# Mutating a minibinder against ribosomal protein bL25

The target was large ribosomal subunit protein bL25 from Tolumonas auensis: MSFTFQTEVRADLGKGASRRLRRAEQVPAILYGAGQEAVSLVLDHNKVITAQQEAAFYSEVLTLVVDGKEVKVKVAAVQRHPVKPKVVHLDFIRA

The starting design was a 67-residue minibinder: GPLERIANMNFDELRDYLYELAPKMVKRYPGKTYKVALLTIRDIVNYFDGDAEALRAWMRIDIRRIQ

Structure prediction before any mutation:
């Protein structure tokens, strides 16, 4: 199965922006690799939570939509809240 | 060990210690540069926003993976 996630590029990385992400049910992510500049992104938390229930999320090439363009990636790391069922941060590496 | 070191740290001390682990993150995650590690740490620190107990709990889980 393949996954496609809509993303938005983050401009504001401060504490206020992070609080707004949590209220908006969004999760921060970073896209890197292939010698290209890293991009800070946000994804919808509920879509990530649903997708991470599938083993394929961790093993297959995924698609991120970044500024309207499809980018092939793999999940490189997932950081989870120690108590609550929440994703804190994601690493995506360019495939 | 690292778990004992963080047991009594306040939020600012935990933040500073996590930033000290950035070179290990670079080694652990292929393709992750030092700049990317710093950006990742900033997002994590901002997520927990002064909540030392939550950050410490997260670090207890992930320190083993980074070390």
């Amino acid at each position: 199965m393949s996954f496609t996630f809509q993303t938005e590029v983050r401009a504001d990385l401060g504490k206020g922006a992070s609080r707004r992400l949590r209220r908006a049910e969004q999760v921060p992510a970073i896209l890197y690799g292939a010698g290209q500049e890293a991009v800070s992104l946000v994804l919808d938390h509920n879509k990530v939570i649903t997708a991470q229930q599938e083993a394929a999320f961790y093993s297959e090439v995924l698609t991120l939509v970044v500024d309207g363009k499809e980018v092939k990636v793999k999940v490189a790391a997932v950081q989870r809240h120690p108590v609550k069922p929440k994703v804190v941060h994601l690493d995506f590496i360019r495939a | 060990g690292p778990l004992e070191r963080i047991a009594n740290m306040n939020f600012d001390e935990l933040r500073d210690y996590l930033y000290e682990l950035a070179p290990k993150m670079v080694k652990r995650y292929p393709g992750k540069t030092y700049k990317v590690a710093l950006l990742t740490i900033r997002d994590i620190v901002n997520y927990f926003d002064g909540d030392a107990e939550a950050l410490r709990a997260w670090m207890r889980i992930d320190i083993r993976r980074i070390q």

The site spanned the target's strands, where P28, I30, Y32, A77 and V88 offered nonpolar surface among the polar Q79, H89 and D91. Target loops contributed R10, L13, H81 and P82, and a helical stretch added the positively charged K15, R19 and R22. The binder met this surface with helices 3 and 4 and nearby loops.

All structures here were predicted, and effects on binding were judged from those models rather than measured.

## Design 1: Y29H

The binder loop mutation Y29H left computed binding about the same. Tyrosine had rested against target A77, whereas histidine only grazed target Y32, A76, A77 and D91. The smaller ring seemed an adequate substitute, but the starting design was kept.

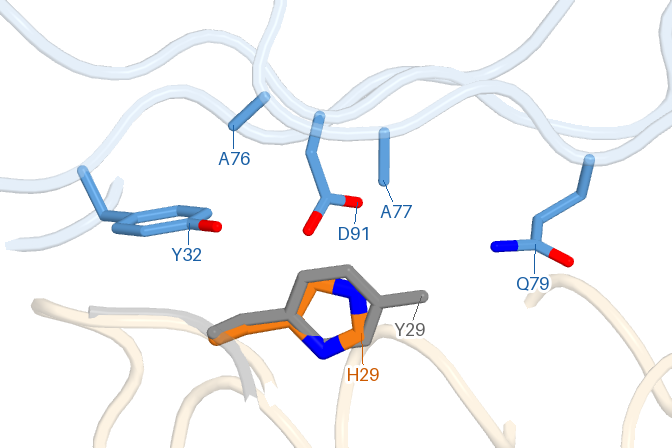
Y29H near target Y32, A77 and D91, with the old side chain in gray, the new one in orange and target residues in blue. Dashes in these pictures mark polar contacts in a single prediction; the description keeps to bonds found in a majority of the models.

## Design 2: N46Y and F48S

Together, N46Y and F48S in helix 3 were expected to reduce affinity sharply. Binder N46 had hydrogen-bonded to the backbone of target L13; in a shifted pose, tyrosine lay against target R10, L13, G14 and R19. Serine made a backbone hydrogen bond to target R20 but gave up phenylalanine's hydrophobic contact with target P82 and V88. Binder D43 also lost its salt bridge to target R10. Either mutation could have been responsible, and both were dropped.

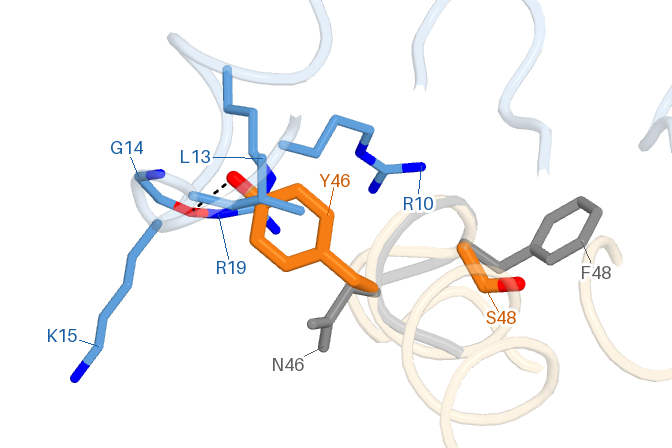
N46Y and F48S with target R10, L13, G14, K15 and R19, the old binder overlaid on the new pose.

## Design 3: K32M and T40V

With K32M in the loop and T40V in helix 3, computed binding went up. Methionine stayed against target Y32 but lost lysine's salt bridge to target D91. Valine kept threonine's contact with target H89 and also reached target I30. Replacing a hydroxyl with a methyl plausibly suited that nonpolar neighbor, although this design could not separate the mutations. Both were carried forward.

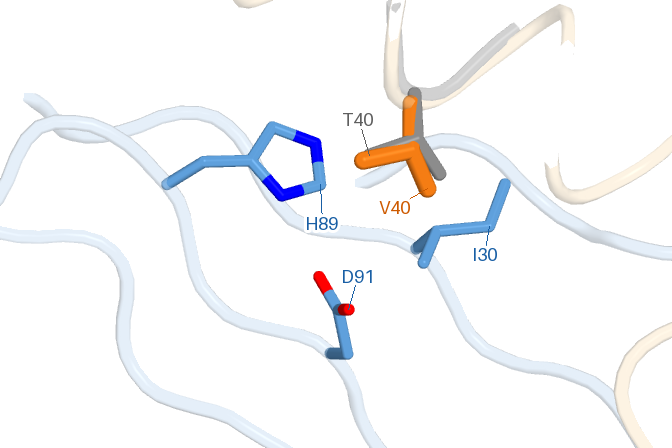
T40V beside target I30, H89 and D91.

## Design 4: V40L

The V40L design was predicted to bind worse than design 3. Leucine still touched target H89 but traded target I30 for the charged D91, a poor partner for a hydrocarbon. Binder Y29 also came away from target A77. The longer side chain apparently fitted less well, so valine stayed.

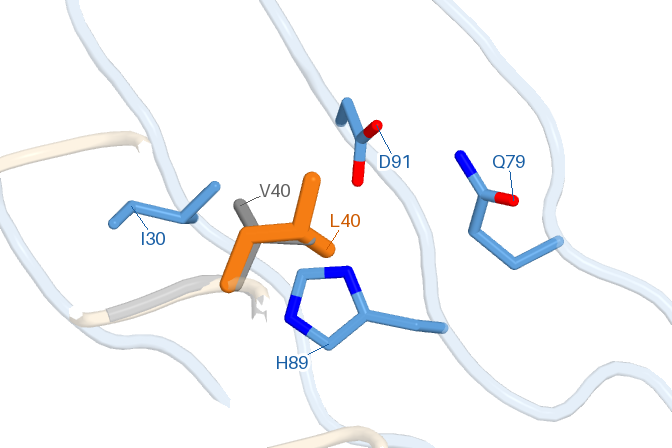
V40L among target I30, Q79, H89 and D91.

## Design 5: D43Y

D43Y, in helix 3, sent computed binding far down. Aspartate had formed a salt bridge with target R10 and a hydrogen bond with target H89. Tyrosine spread over target R10, S18, P28, V88 and H89 but made neither polar bond. Broader contact probably could not repay the loss of a matched charge, and the mutation was discarded.

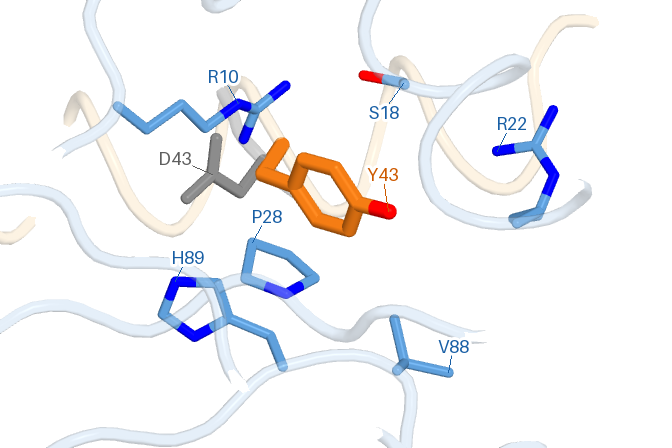
D43Y with target R10, S18, P28, V88 and H89.

## Design 6: M32D and Y47E

The design carrying M32D and Y47E was expected to be a much weaker binder. Aspartate lost methionine's contact with target Y32 and sat near target E37, where like charges could repel. In helix 3, glutamate gained a salt bridge to target R23 and still touched target V88, but lost tyrosine's contacts with target R22 and H81. The cost could not be assigned to either mutation alone, and neither was kept.

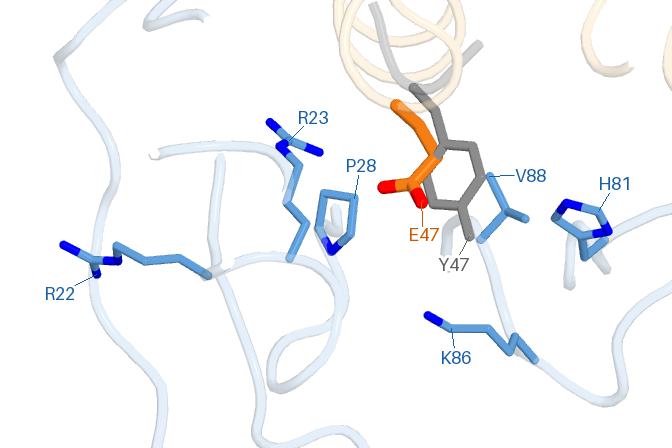
Y47E near target R22, R23, H81 and V88.

## Design 7: D49Q

D49Q, in the loop after helix 3, made little difference to predicted affinity. Glutamine remained against target K15 without aspartate's salt bridge to target R19, suggesting that this charge pair contributed little. Design 3 remained the best design so far.

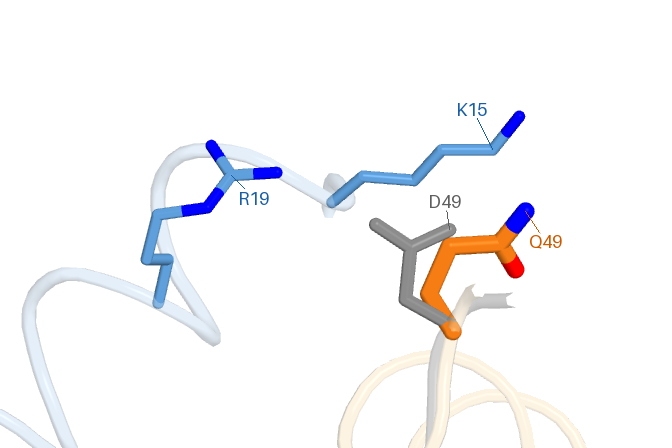
D49Q alongside target K15 and R19.

## Design 8: Y29L

Y29L was expected to reduce affinity. Tyrosine's contact with target A77 disappeared, and leucine found no lasting partner. Since histidine had been tolerated here, a flat aromatic ring may suit this loop position better than a branched side chain. Tyrosine was retained.

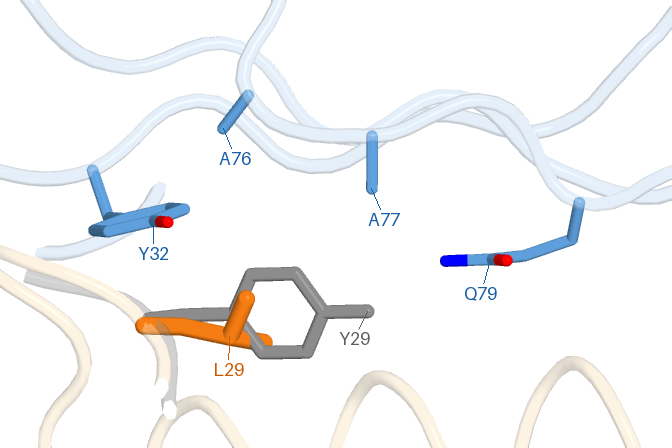
Y29L near target Y32, A76, A77 and Q79.

## Design 9: I44Y

Computed binding went down with I44Y in helix 3. Tyrosine touched target Q79 and H89, just as isoleucine had. Elsewhere, binder W58 gained a hydrogen bond to target Q79, while binder Y29 lost target A77. The bulkier ring may have disturbed the fit without finding new partners, and it was set aside.

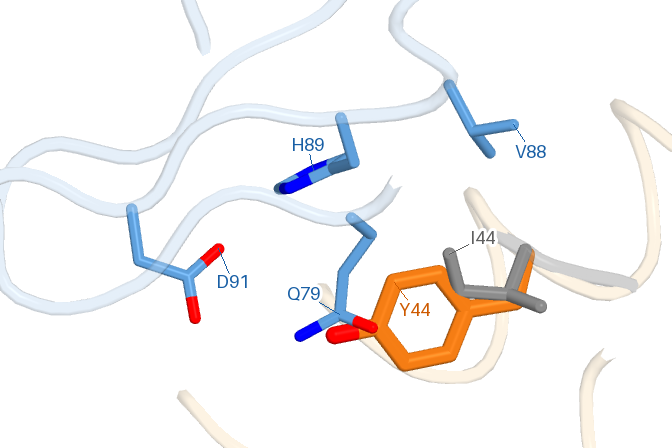
I44Y with target Q79, V88, H89 and D91.

## Design 10: R42Q

With R42Q in helix 3, the design was predicted to bind slightly better. Arginine had leaned on target L13, whereas glutamine hydrogen-bonded to that residue's backbone. This bond may have helped, as may removing a positive charge facing a basic part of the target. Binder W58 also gained a hydrogen bond to target Q79, though binder D49 lost its bridge to target R19. This became the best design so far.

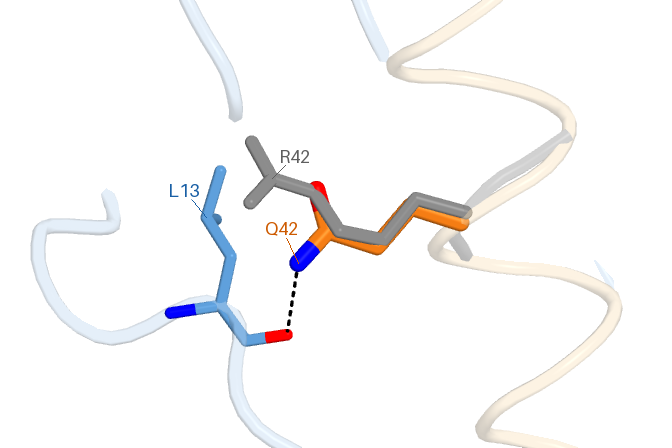
R42Q next to target L13.

## Design 11: D43N and F48I

Combining D43N and F48I was expected to reduce affinity greatly. Asparagine hydrogen-bonded to target R10 and H89 but, being neutral, could not preserve the salt bridge. Isoleucine lost phenylalanine's hold on target P82 and V88. Both losses were plausible causes, and design 10 stayed in place.

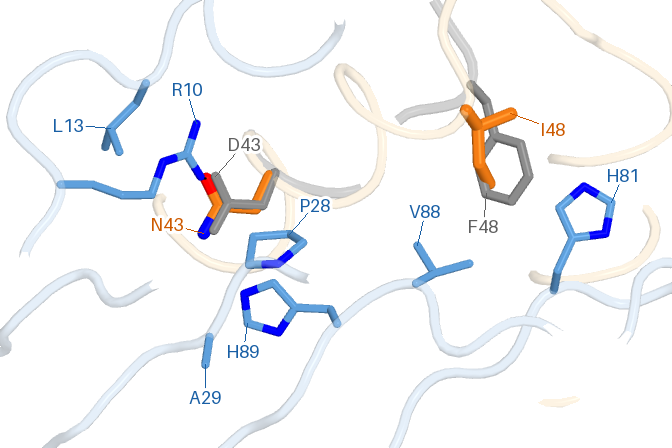
D43N and F48I with target R10, P28, H81, V88 and H89.

## Design 12: M32K and D49E

M32K with D49E left computed binding essentially level. Lysine kept the contact with target Y32 and restored the salt bridge to target D91, while glutamate left target K15 to pair with target R19 and R22. Salt bridges on loops often yield little because water competes for the charges, which may have applied here. Neither mutation was adopted.

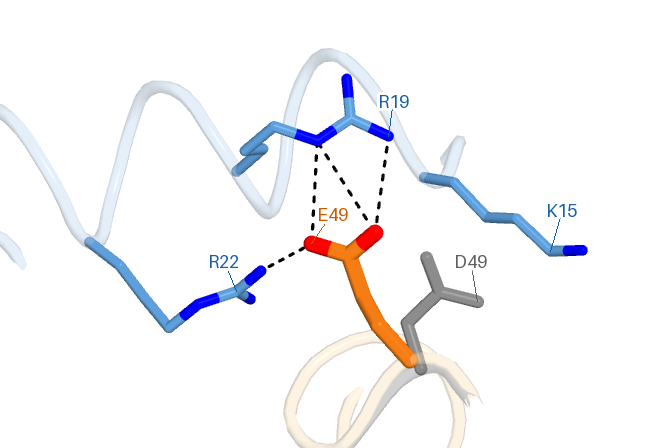
D49E beside target K15, R19 and R22.

## Design 13: M32Y, I44V and L55F

The combination of M32Y, I44V and L55F was expected to enhance affinity slightly. The new tyrosine kept methionine's contact with target Y32 and added a hydrogen bond to target D91. Valine, like isoleucine before it, only skimmed target V88 and H89, and position 55 in helix 4 had no persistent target contact with either side chain. All three were carried forward, their separate contributions unresolved.

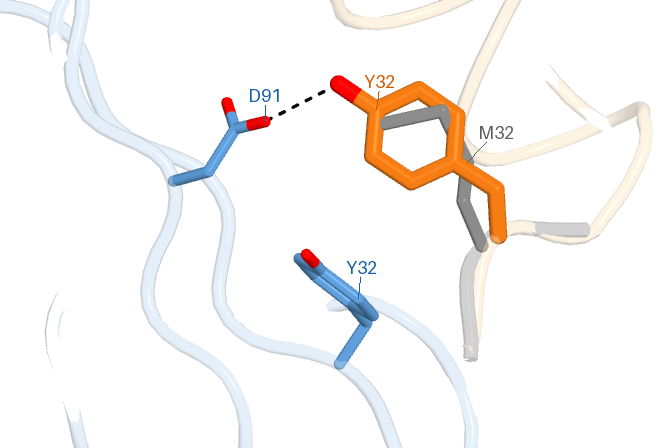
Binder M32Y with target Y32 and D91.

## Design 14: Y32M

Reverting the binder's loop residue with Y32M left predicted affinity about unchanged. Methionine still lay against target Y32, but the hydrogen bond to target D91 was gone. That bond was therefore unlikely to explain the gain in design 13, which remained the best design so far.

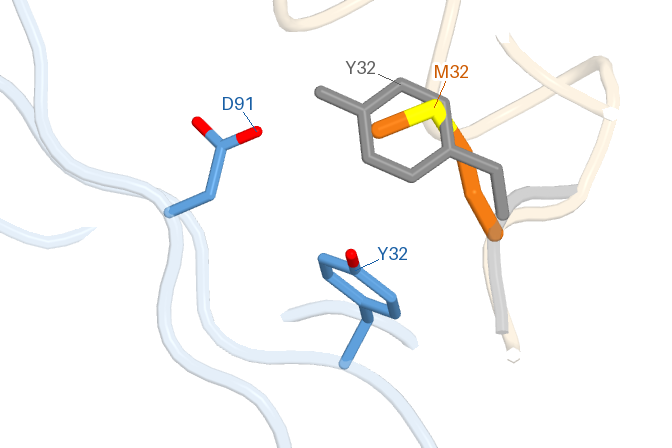
Binder Y32M beside target Y32 and D91.

## Design 15: F55L

Another reversion, F55L, was expected to give a weaker binder. Neither residue made stable contact with the target, so direct contacts did not explain the result. Elsewhere, binder V40 lost target I30 and binder Y47 lost its backbone hydrogen bond to target R22. Phenylalanine may have supported the binder's own fold, and it was kept.

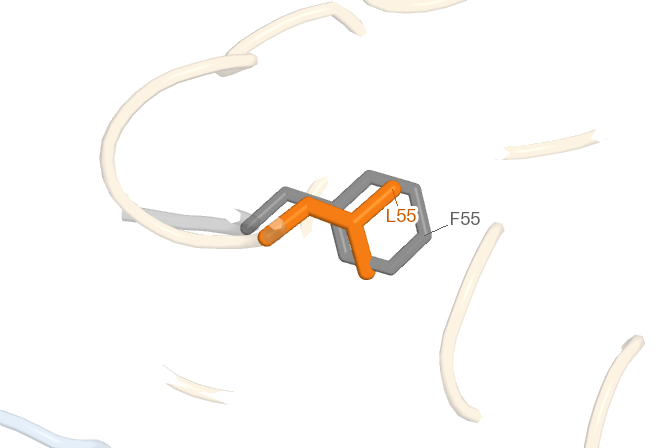
F55L in the binder, with no target residue close enough to draw.

## Design 16: Y32W, V36F and V40H

Computed binding went down steeply with Y32W, V36F and V40H. The previous residues had together covered target I30, Y32, H89 and D91, but the new complex could not be modelled reliably enough to read its contacts. All three side chains grew, so crowding against the strands was one possible cause. The set was dropped.

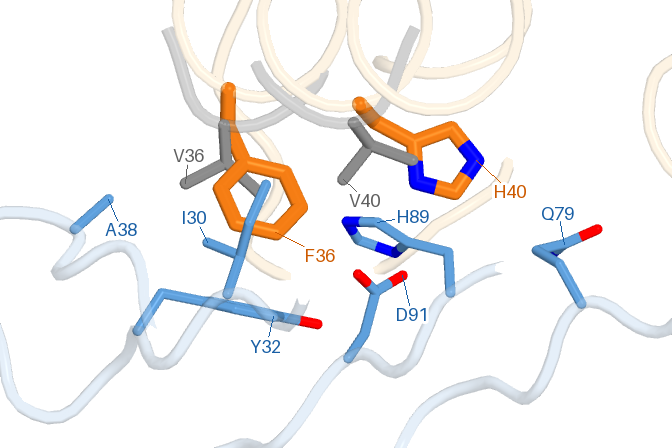
V36F and V40H with target I30, Y32, H89 and D91.

## Design 17: D62F

D62F in helix 4 was expected to give a stronger binder. Aspartate had only brushed target Q79, whereas phenylalanine settled against it, and binder R65 gained a hydrogen bond to the same residue. An aromatic ring can lie along glutamine's methylenes and flat amide, which probably gave this helix a firmer seat. This became the best design so far.

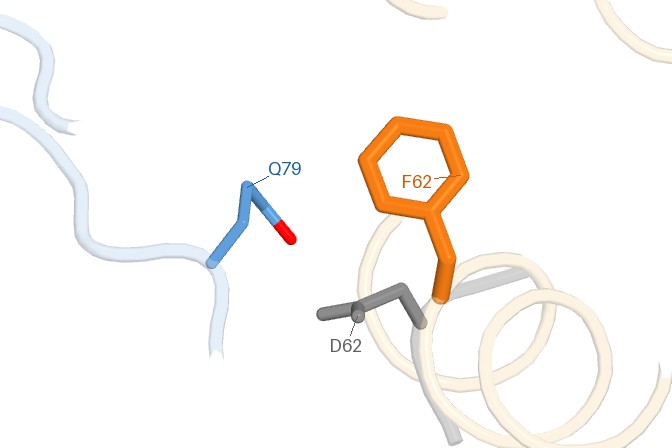
D62F next to target Q79.

## Design 18: Y32M and A54L

Pairing Y32M with A54L produced no clear change in computed binding. Methionine again gave up target D91. In helix 4, leucine pressed against target H81 and P82, which alanine had scarcely reached. The extra contact brought no evident benefit in this pairing, and design 17 was retained.

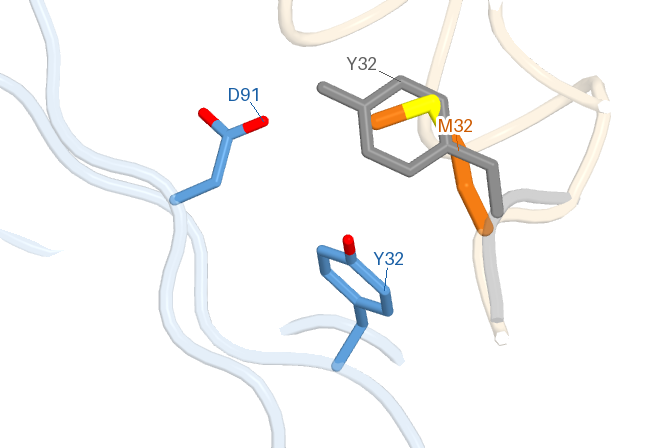
Binder Y32M near target Y32 and D91.

## Design 19: Y47S

The Y47S design was predicted to bind about as well as design 17. Serine lost the ring's contacts with target R22, H81 and V88 but hydrogen-bonded to the backbone of target V88. Binder V44 and F48 picked up target V88 and H81 respectively, perhaps compensating for the missing ring. The mutation was not carried forward.

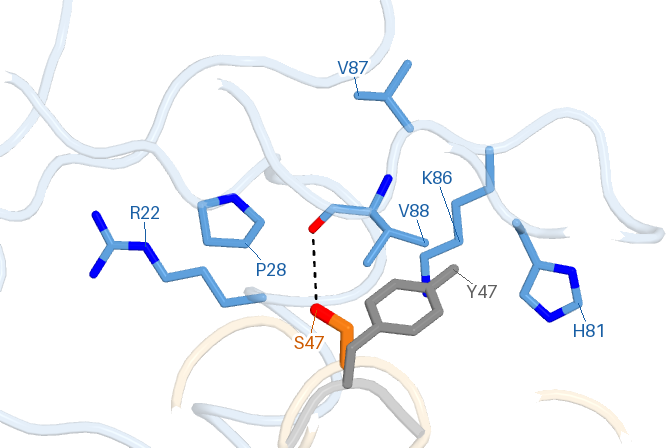
Y47S among target R22, H81, V87 and V88.

## The final design

Design 17 was the best overall and was predicted to bind far better than the start, from which it differed by K32Y, T40V, R42Q, I44V, L55F and D62F.

Its sequence was: GPLERIANMNFDELRDYLYELAPKMVKRYPGYTYKVALLVIQDVVNYFDGDAEAFRAWMRIFIRRIQ

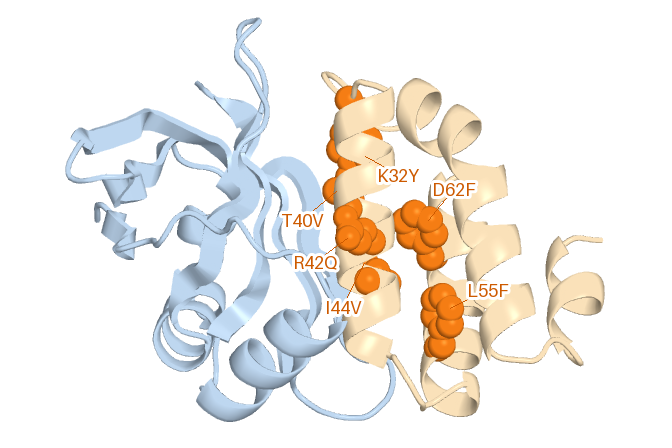
The final complex, with the target in pale blue, the binder in pale orange and side chains that differ from the start as orange spheres.

## What this target wants from a binder

The predictions favored an interface carried by binder helix 3: a compact valine at 40 against target I30 and H89, glutamine at 42 bonding to the backbone of target L13, and aspartate at 43 pairing with target R10 and H89. They also favored keeping binder N46 by target L13 and binder F48 on target P82 and V88, although those positions only changed alongside other mutations.

Around that core, the models preferred aromatic side chains: a ring at binder position 29 near target A77, phenylalanine at 62 against target Q79, and phenylalanine at 55, which seemed to act indirectly. Other binder positions were more permissive, with 32 accepting lysine, methionine or tyrosine, 47 accepting serine, and 49 needing no salt bridge.

The predictions argued against extra bulk at binder positions 40 and 44, removing the charge at 43, introducing acids at 32 and 47 together, and enlarging 32, 36 and 40 at once.